Client: The target is the ribonuclease VapC from Methylocystis: MFVDTSAIVAILCGEDDAAELAGRLASAERRFTSPVVRLEACMVLALKLDITPAQANALFEDFLDEAHVSITPINDKIGVLAVACFESYGKGRHPARLNLGDCLSYACAKAYRSALLFKEDDFSQTDVETTSARARNDPQS

The starting design is a nanobody: DVQLQASGGGSVQAGGSLRLSCVASQNLSTVLLWGWYRQVPGSQRERVALIGKSITNYAGSVEGRFTISRDNAKNSIYLQMNNLKPEDSAVYYCRAQYYGDYWGQGTQVTVSS

Computed backbone of the complex, before any changes:
């Protein structure tokens, strides 16, 4: 399971669905995320919690250790997959409106044939395997 | 089903000290972020202090006067409040965040001039 920024922020900031997202994360056999998610999460955590980015990164590290989430590097193969993702689902090209970070999270999940854990609805309009509660509304198969 | 119980509030004169305690009903040694918040009637709750495994953070209005601490063995956090001011009068709430969001019922702090 690849863990996207929106899920991590929801868990750490105690958003309405934090317990559900944390439960889905804990039930996964393998959990990983990316260096881009680290930066995005720390930027959002610093703002939401009114802490420094360095403090946000320390909290992010505590989360990785407690939830047993590994960091997987982004290689050029993932970059190629991210370009293909942007062509198919990108902002200005598709209703999903995936941005830079979204395309990289999608590409990481695809490269490792993994489900994606997220809170935002944008990924629900893609072909990525999902465990999000918000994406459980009977989607067309 | 986690319950947080805050205690240690009371009345003190300005310049005085109080120590707040918050104890969890279950072992929360894996809690990533504890906090103290306070609320004056008619206002929103404001953050006072945060403590994680690797961070501490304070609101500017209390920095240098308040100290948050954590005792995992007792499933407890503390707020040492020194040099109290009338502006510190509020209901103080503890919060625990990790795989959920849990709040204590609050403890009243009253600082008289």
């Amino acid at each position: 399971m690849f863990v996207d920024t929106s899920a991590i922020v929801a868990i750490l900031c105690g958003e309405d669905d934090a317990a559900e997202l944390a439960g889905r994360l804990a039930s996964a056999e393998r959990r990983f995320t990316s260096p881009v998610v680290r930066l995005e999460a720390c930027m959002v955590l610093a703002l939401k919690l009114d802490i420094t980015p360095a403090q946000a990164n320390a909290l992010f590290e505590d989360f990785l250790d407690e939830a047993h989430v590994s960091i997987t590097p982004i290689n050029d193969k993932i970059g190629v997959l991210a370009v293909a993702c942007f062509e198919s689902y990108g902002k200005g090209r598709h209703p999903a409106r995936l941005n830079l970070g979204d395309c990289l999270s999608y590409a990481c999940a695809k490269a490792y044939r993994s489900a994606l854990l997220f809170k935002e609805d944008d990924f629900s309009q893609t072909d990525v395997e999902t465990t999000s509660a918000r994406a459980r509304n009977d989607p067309q198969s | 089903d986690v319950q947080l119980q805050a205690s240690g509030g009371g009345s003190v004169q300005a310049g005085g000290s109080l120590r707040l305690s918050c104890v969890a009903s279950q072992n929360l040694s894996t809690v990533l972020l504890w906090g103290w918040y306070r609320q004056v009637p008619g206002s929103q709750r404001e953050r006072v202090a945060l403590i994680g495994k690797s961070i501490t953070n304070y609101a500017g209005s209390v920095e240098g006067r308040f100290t948050i601490s954590r005792d995992n063995a007792k499933n407890s956090i503390y707020l040492q409040m020194n040099n109290l001011k009338p502006e510190d009068s509020a209901v103080y709430y503890c919060r625990a965040q990790y795989y959920g969001d849990y709040w204590g019922q609050g403890t009243q702090v009253t600082v008289s001039s």

How does it sit?

Consultant: All structures and binding effects here are computed predictions, not measurements. Numbering runs sequentially along each chain, without an antibody scheme.

In the binder's CDR1, L32 rests against target L12, D62, F63 and E66, and L33 against target L49 and L59. CDR2 follows a target helix: binder K53 forms a salt bridge with E66, S54 hydrogen-bonds to D62, and I55, T56 and N57 meet Q55. CDR3 reaches target L12, C13, G14, A22 and E66, while framework R47 pairs with target D50.

Client: Binder N57 lies against target I51 and hydrogen-bonds to Q55. What does N57Y do?

Consultant: Computed binding goes down. The tyrosine contacts target I51 and hydrogen-bonds to D50, but the Q55 bond disappears, as does binder R47's salt bridge. The ring probably disturbs a polar arrangement that suits a shorter side chain.

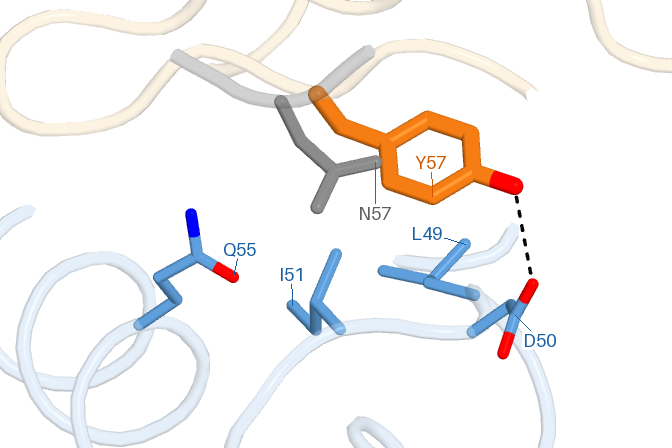
N57Y beside target D50, I51 and Q55, with the old side chain gray, the new one orange and target residues blue. Each close-up shows one of several predicted models, with close polar atoms joined by dashes; a bond that most other predictions lack is treated as absent in the text.

Client: And T30N, where the CDR1 threonine only grazes target E66?

Consultant: Predicted binding is about the same, so the start remains the running best. Asparagine grazes E66 too, suggesting that neither small polar residue contributes much.

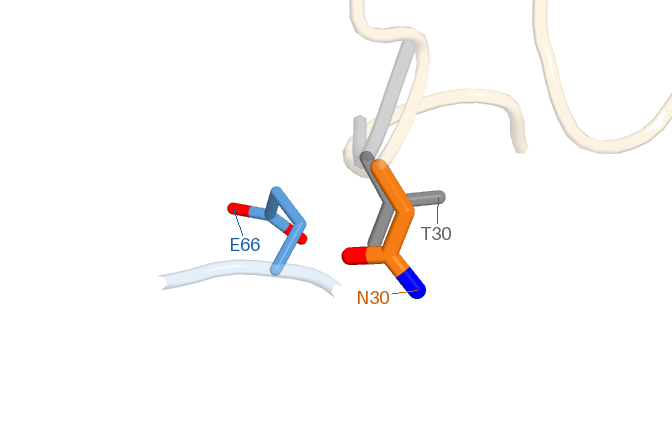
T30N near target E66.

Client: Binder I55 leans on target Q55, and binder D101 on target G14. How about I55S/D101E?

Consultant: It is a far poorer predicted binder, with no reliable placement on the target. Serine removes hydrophobic surface and glutamate pushes a charge farther out, but either edit could be responsible.

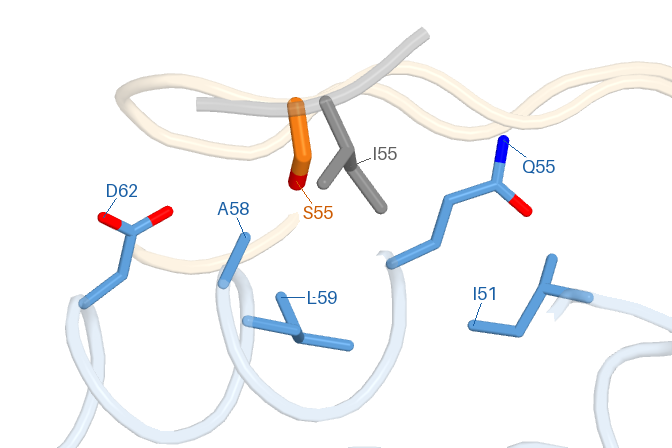
I55S with target Q55, A58 and L59.

Client: L32I/I55T/R95G changes I55 again, along with the leucine against target L12, D62, F63 and E66, and a CDR3 arginine that skims target C13 and G14. What happens?

Consultant: Computed binding drops sharply, and the pose becomes uncertain. Altered branching might spoil the packing, or glycine might loosen CDR3; the effects cannot be separated.

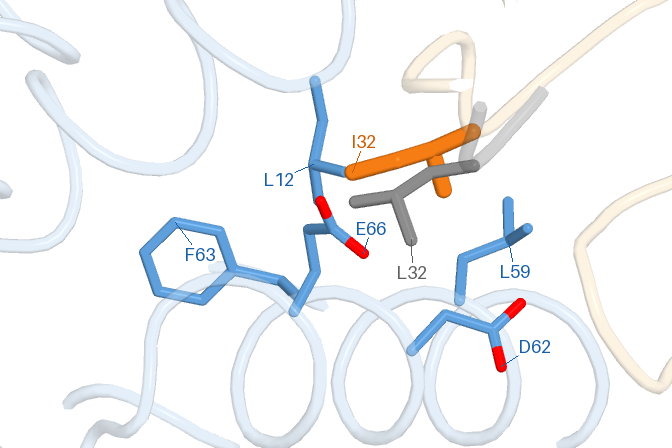
L32I among target L12, D62, F63 and E66.

Client: Y98I replaces a CDR3 tyrosine that lies on target E66 and hydrogen-bonds to its backbone. Does that matter?

Consultant: Expected affinity hardly moves, and the edit is not kept. Isoleucine finds no lasting contact, so the tyrosine's hold on E66 seems dispensable.

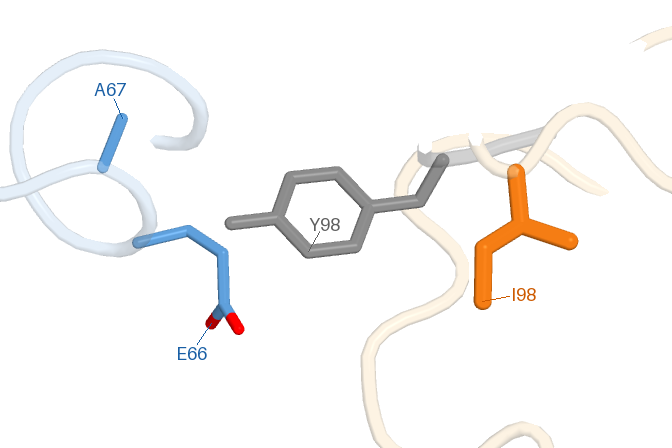
Y98I near target E66 and A67.

Client: What of S54G/N57E/Y99F? The serine bonds to target D62, the asparagine meets I51 and Q55, and the tyrosine rests on A22.

Consultant: The modelled interface deteriorates severely, leaving no trustworthy contacts to read. Glycine and phenylalanine each remove a hydroxyl, and glutamate brings negative charge toward an already acidic surface. Any of these might contribute.

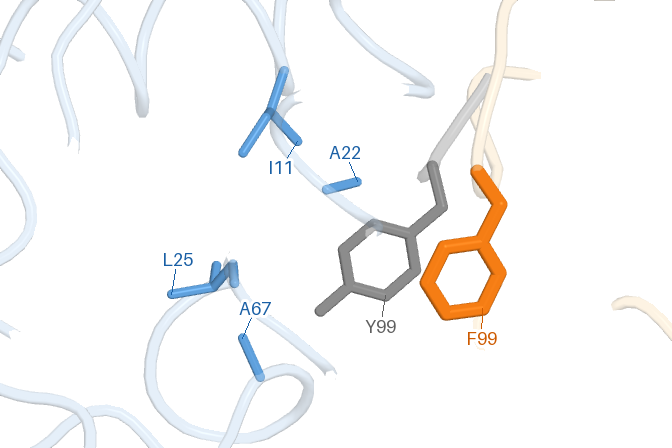
Y99F, laid onto the earlier design's pose, with target I11, A22, L25 and A67.

Client: L33V shortens the CDR1 leucine touching target L49 and L59. How does it fare?

Consultant: Computed binding goes up, making this the running best. Valine keeps L59 and releases L49. Binder I55 now reaches target L59, and binder Q97 settles against C13 while losing its bond to L12. Hydrogen bonding to target D62 passes from binder S54 to the K53 backbone. The smaller side chain may let neighbouring loops seat differently.

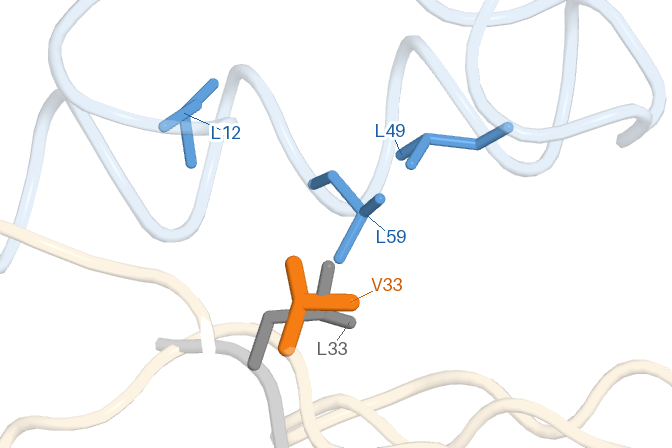
L33V with target L12, L49 and L59.

Client: On that background, what about L50M/N57F/D101S? Binder L50 brushes target L49 and I51, N57 meets target I51 and Q55, and D101 shares a backbone hydrogen bond with target G14.

Consultant: These edits are expected to reduce affinity greatly. No dependable pose emerges. Phenylalanine cannot reproduce asparagine's side-chain hydrogen bonding, a plausible cost, though the other edits may share the blame.

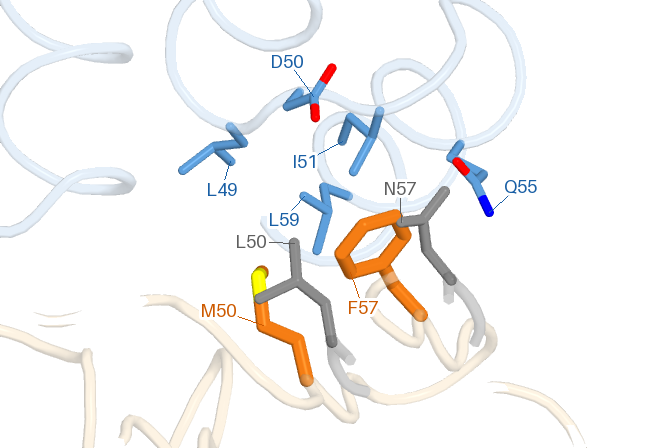
N57F and L50M near target L49, I51 and Q55.

Client: Binder Y99 now contacts target I11 and A22, bonding backbone to backbone with I11. What does Y99I give?

Consultant: A much poorer predicted binder. Isoleucine touches target A19 and A22, but the I11 bond is gone. The contacts gained with L33V also vanish, although binder S54 regains D62 and R95 bonds to C13. CDR3 seems to shift, disturbing the wider fit.

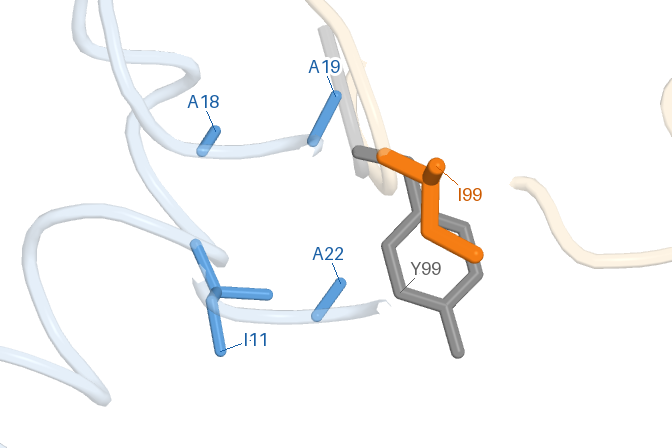
Y99I beside target I11, A19 and A22.

Client: And K53S? This lysine lies on target D62, bonds to it through its backbone and forms a salt bridge with E66.

Consultant: The modelled interface deteriorates. Serine scarcely reaches D62 and makes no bridge, so this acidic patch probably prefers a long, positive side chain.

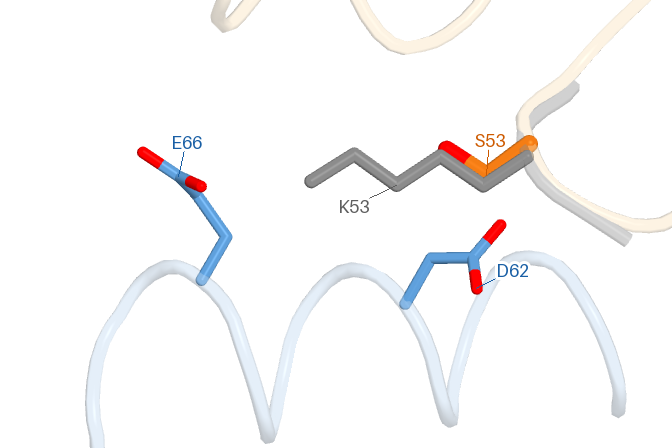
K53S facing target D62 and E66.

Client: K53Q/S54T changes the same lysine plus a serine that currently just skims target A58 and D62. What follows?

Consultant: Computed binding falls. Glutamine rests on D62 without the salt bridge, threonine stays marginal, and binder Y99 loses its packing against target I11. Lost charge would explain both this mutant and K53S, though S54T is not isolated.

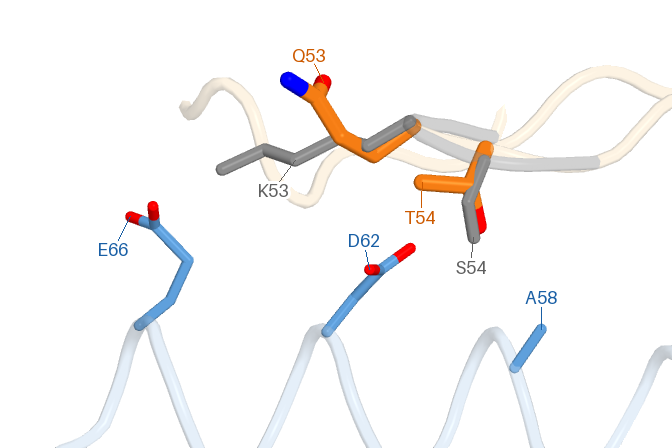
K53Q and S54T with target A58, D62 and E66.

Client: How about V31I/V33L/T56I? Binder V31 has no stable contact, V33 touches target L59, and the T56 backbone bonds to target Q55.

Consultant: This is a better predicted binder and becomes the running best. I31 still lacks a steady partner, the restored L33 touches target L49, and I56 keeps the backbone bond. Binder S54 regains its bonds to D62, while I55 leaves L59. The contacts do not clearly explain the gain, but valine at 33 is evidently not required.

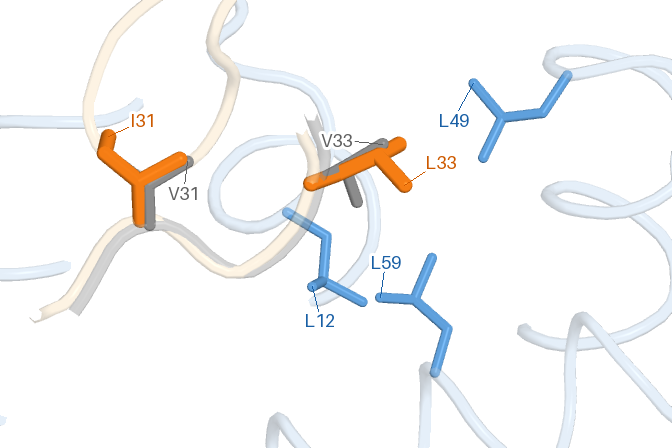
V33L and V31I with target L12, L49 and L59.

Client: With binder S54 bonded to target D62 and D101 against target G14, what does S54L/D101T do?

Consultant: Computed binding goes down steeply. Leucine lies on A58 and D62, keeping only the backbone bond, and threonine bonds to G14. CDR3 gains other hydrogen bonds, but binder T30 loses E66, L33 loses L49, and R47 loses its bond to the D50 backbone. Losing the serine hydroxyl or the aspartate charge may outweigh the additions.

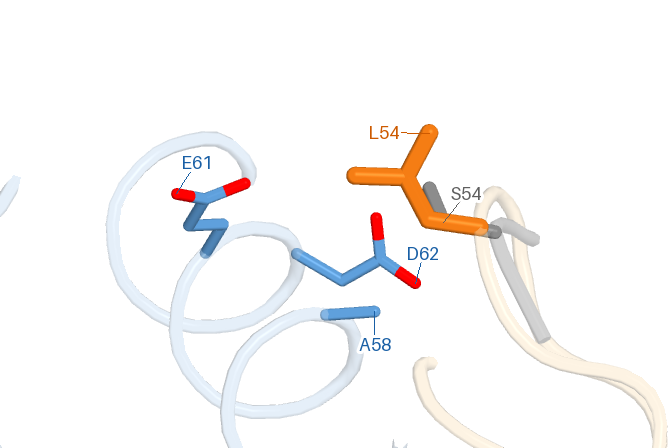
S54L beside target A58, E61 and D62.

Client: In the running best, K53 touches target D62 and pairs with D65. What about K53R?

Consultant: Predicted affinity is essentially level, so lysine stays. Arginine lies along target D62 and E66, with a backbone bond to the former and a salt bridge to the latter. Either positive residue appears to serve.

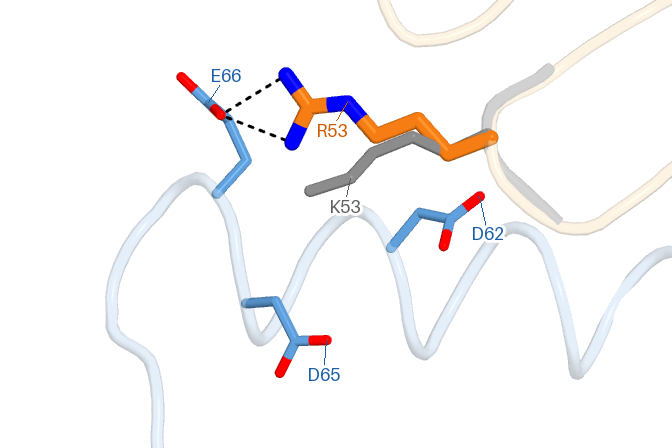
K53R facing target D62, D65 and E66.

Client: What does Y99I do on this background? The tyrosine again contacts target I11 and A22, with the backbone bond to I11.

Consultant: Here the modelled interface improves, and the edit is carried forward. Isoleucine touches target A19 and A22 as before, but now the I11 bond survives. The intervening V31I/V33L/T56I may let it fit against those small hydrophobic residues without displacing the backbone.

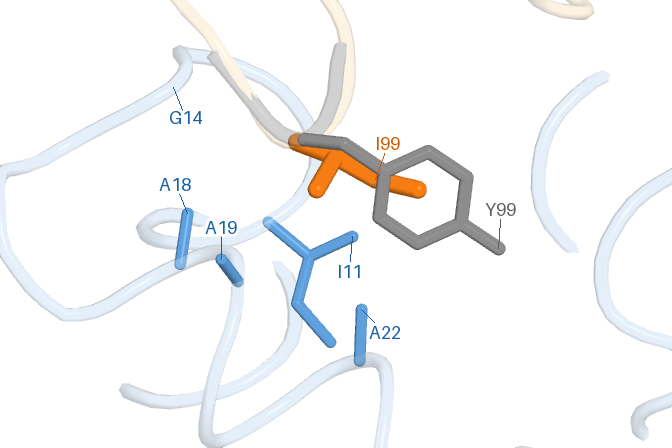
Y99I among target I11, G14, A19 and A22.

Client: K53R/N57D/I99A changes that isoleucine, the lysine now bonded to target D62 and E66, and the asparagine on target I51 and Q55. How does it compare?

Consultant: Computed binding holds roughly steady, and the mutant is not adopted. Arginine keeps the E66 bridge, aspartate keeps asparagine's contacts, and alanine retains the I11 bond while losing A19 and A22. Preserved polar bonds may explain this, though opposing effects could cancel.

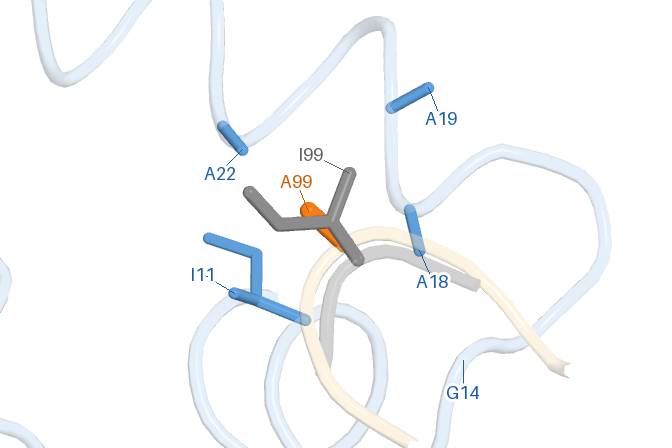
I99A near target I11, A19 and A22.

Client: And T30P/L32W? Binder T30 now rests on target E66, and L32 on L12, F63 and E66.

Consultant: The pair is expected to enhance affinity and joins the running best. Neither new residue holds a steady target contact. Instead, binder I31 comes against D62 and E66, while Y98 leaves F63 and E66, and I99 leaves A19. Rigid proline and bulky tryptophan may reshape CDR1, but neither can take the credit alone.

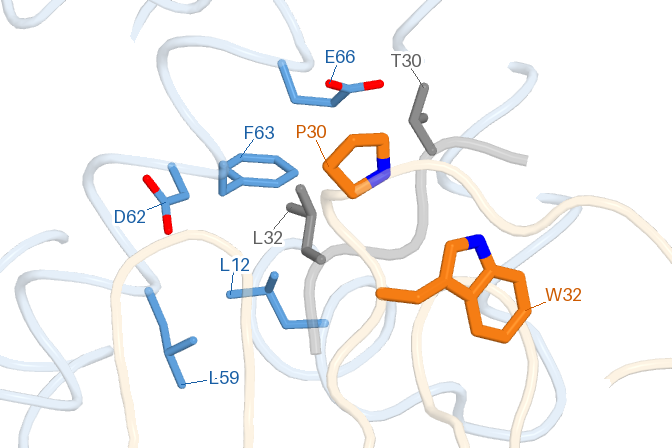
L32W and T30P with target L12, D62, F63 and E66.

Client: What about L33I/Y98L/D101M? Binder L33 contacts target L49 and L59, Y98 sits on target I11 and L12, and D101 on target G14.

Consultant: Computed binding falls a long way, with no credible pose, so the edits are dropped. Changing branching, removing an aromatic ring and erasing a charge together may unsettle several parts of the interface.

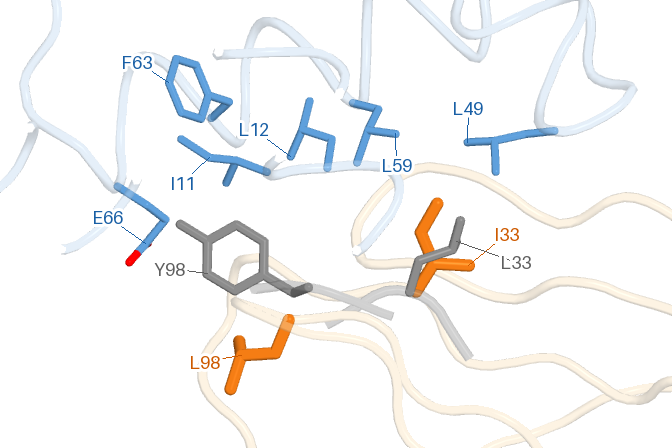
Y98L and L33I with target I11, L12, L49 and L59.

Client: Which design comes out best overall?

Consultant: The one carrying T30P/V31I/L32W/T56I/Y99I, a far better predicted binder than the start, with a confidently modelled interface: DVQLQASGGGSVQAGGSLRLSCVASQNLSPIWLWGWYRQVPGSQRERVALIGKSIINYAGSVEGRFTISRDNAKNSIYLQMNNLKPEDSAVYYCRAQYIGDYWGQGTQVTVSS

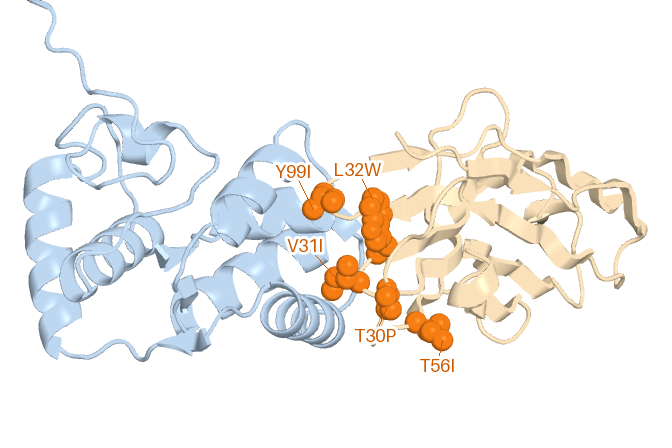
The whole final complex, with the target pale blue, the binder pale orange and side chains that differ from the start as orange spheres.

Client: So what does this target want from a binder?

Consultant: The predictions favor hydrophobic contacts framed by well-placed polar bonds. Binder L33 covers target L49 and L59, I55 lies on Q55 and L59, Y98 on I11 and L12, and I31, between proline and tryptophan, on D62 and E66.

In CDR2, they favor lysine or arginine at 53 beside the acidic helix, although the final pose shows no salt bridge there. Serine at 54 bonds to target D62, and a short polar residue at 57 bonds to Q55. Elsewhere, binder R47 pairs with target D50, and Q97 bonds to the C13 backbone. Binder 56 and 99 use their backbones to hold target Q55 and I11, and isoleucine at 99 is favored only where that bond survives.

They disfavor aromatic rings at 57 and neutral residues at 53. Keeping binder I55, S54 and D101 is prudent, since every mutant replacing them is a poorer predicted binder, though always alongside other edits. Above all, avoid assuming that an edit transfers between backgrounds, because the same one can move computed binding in opposite directions.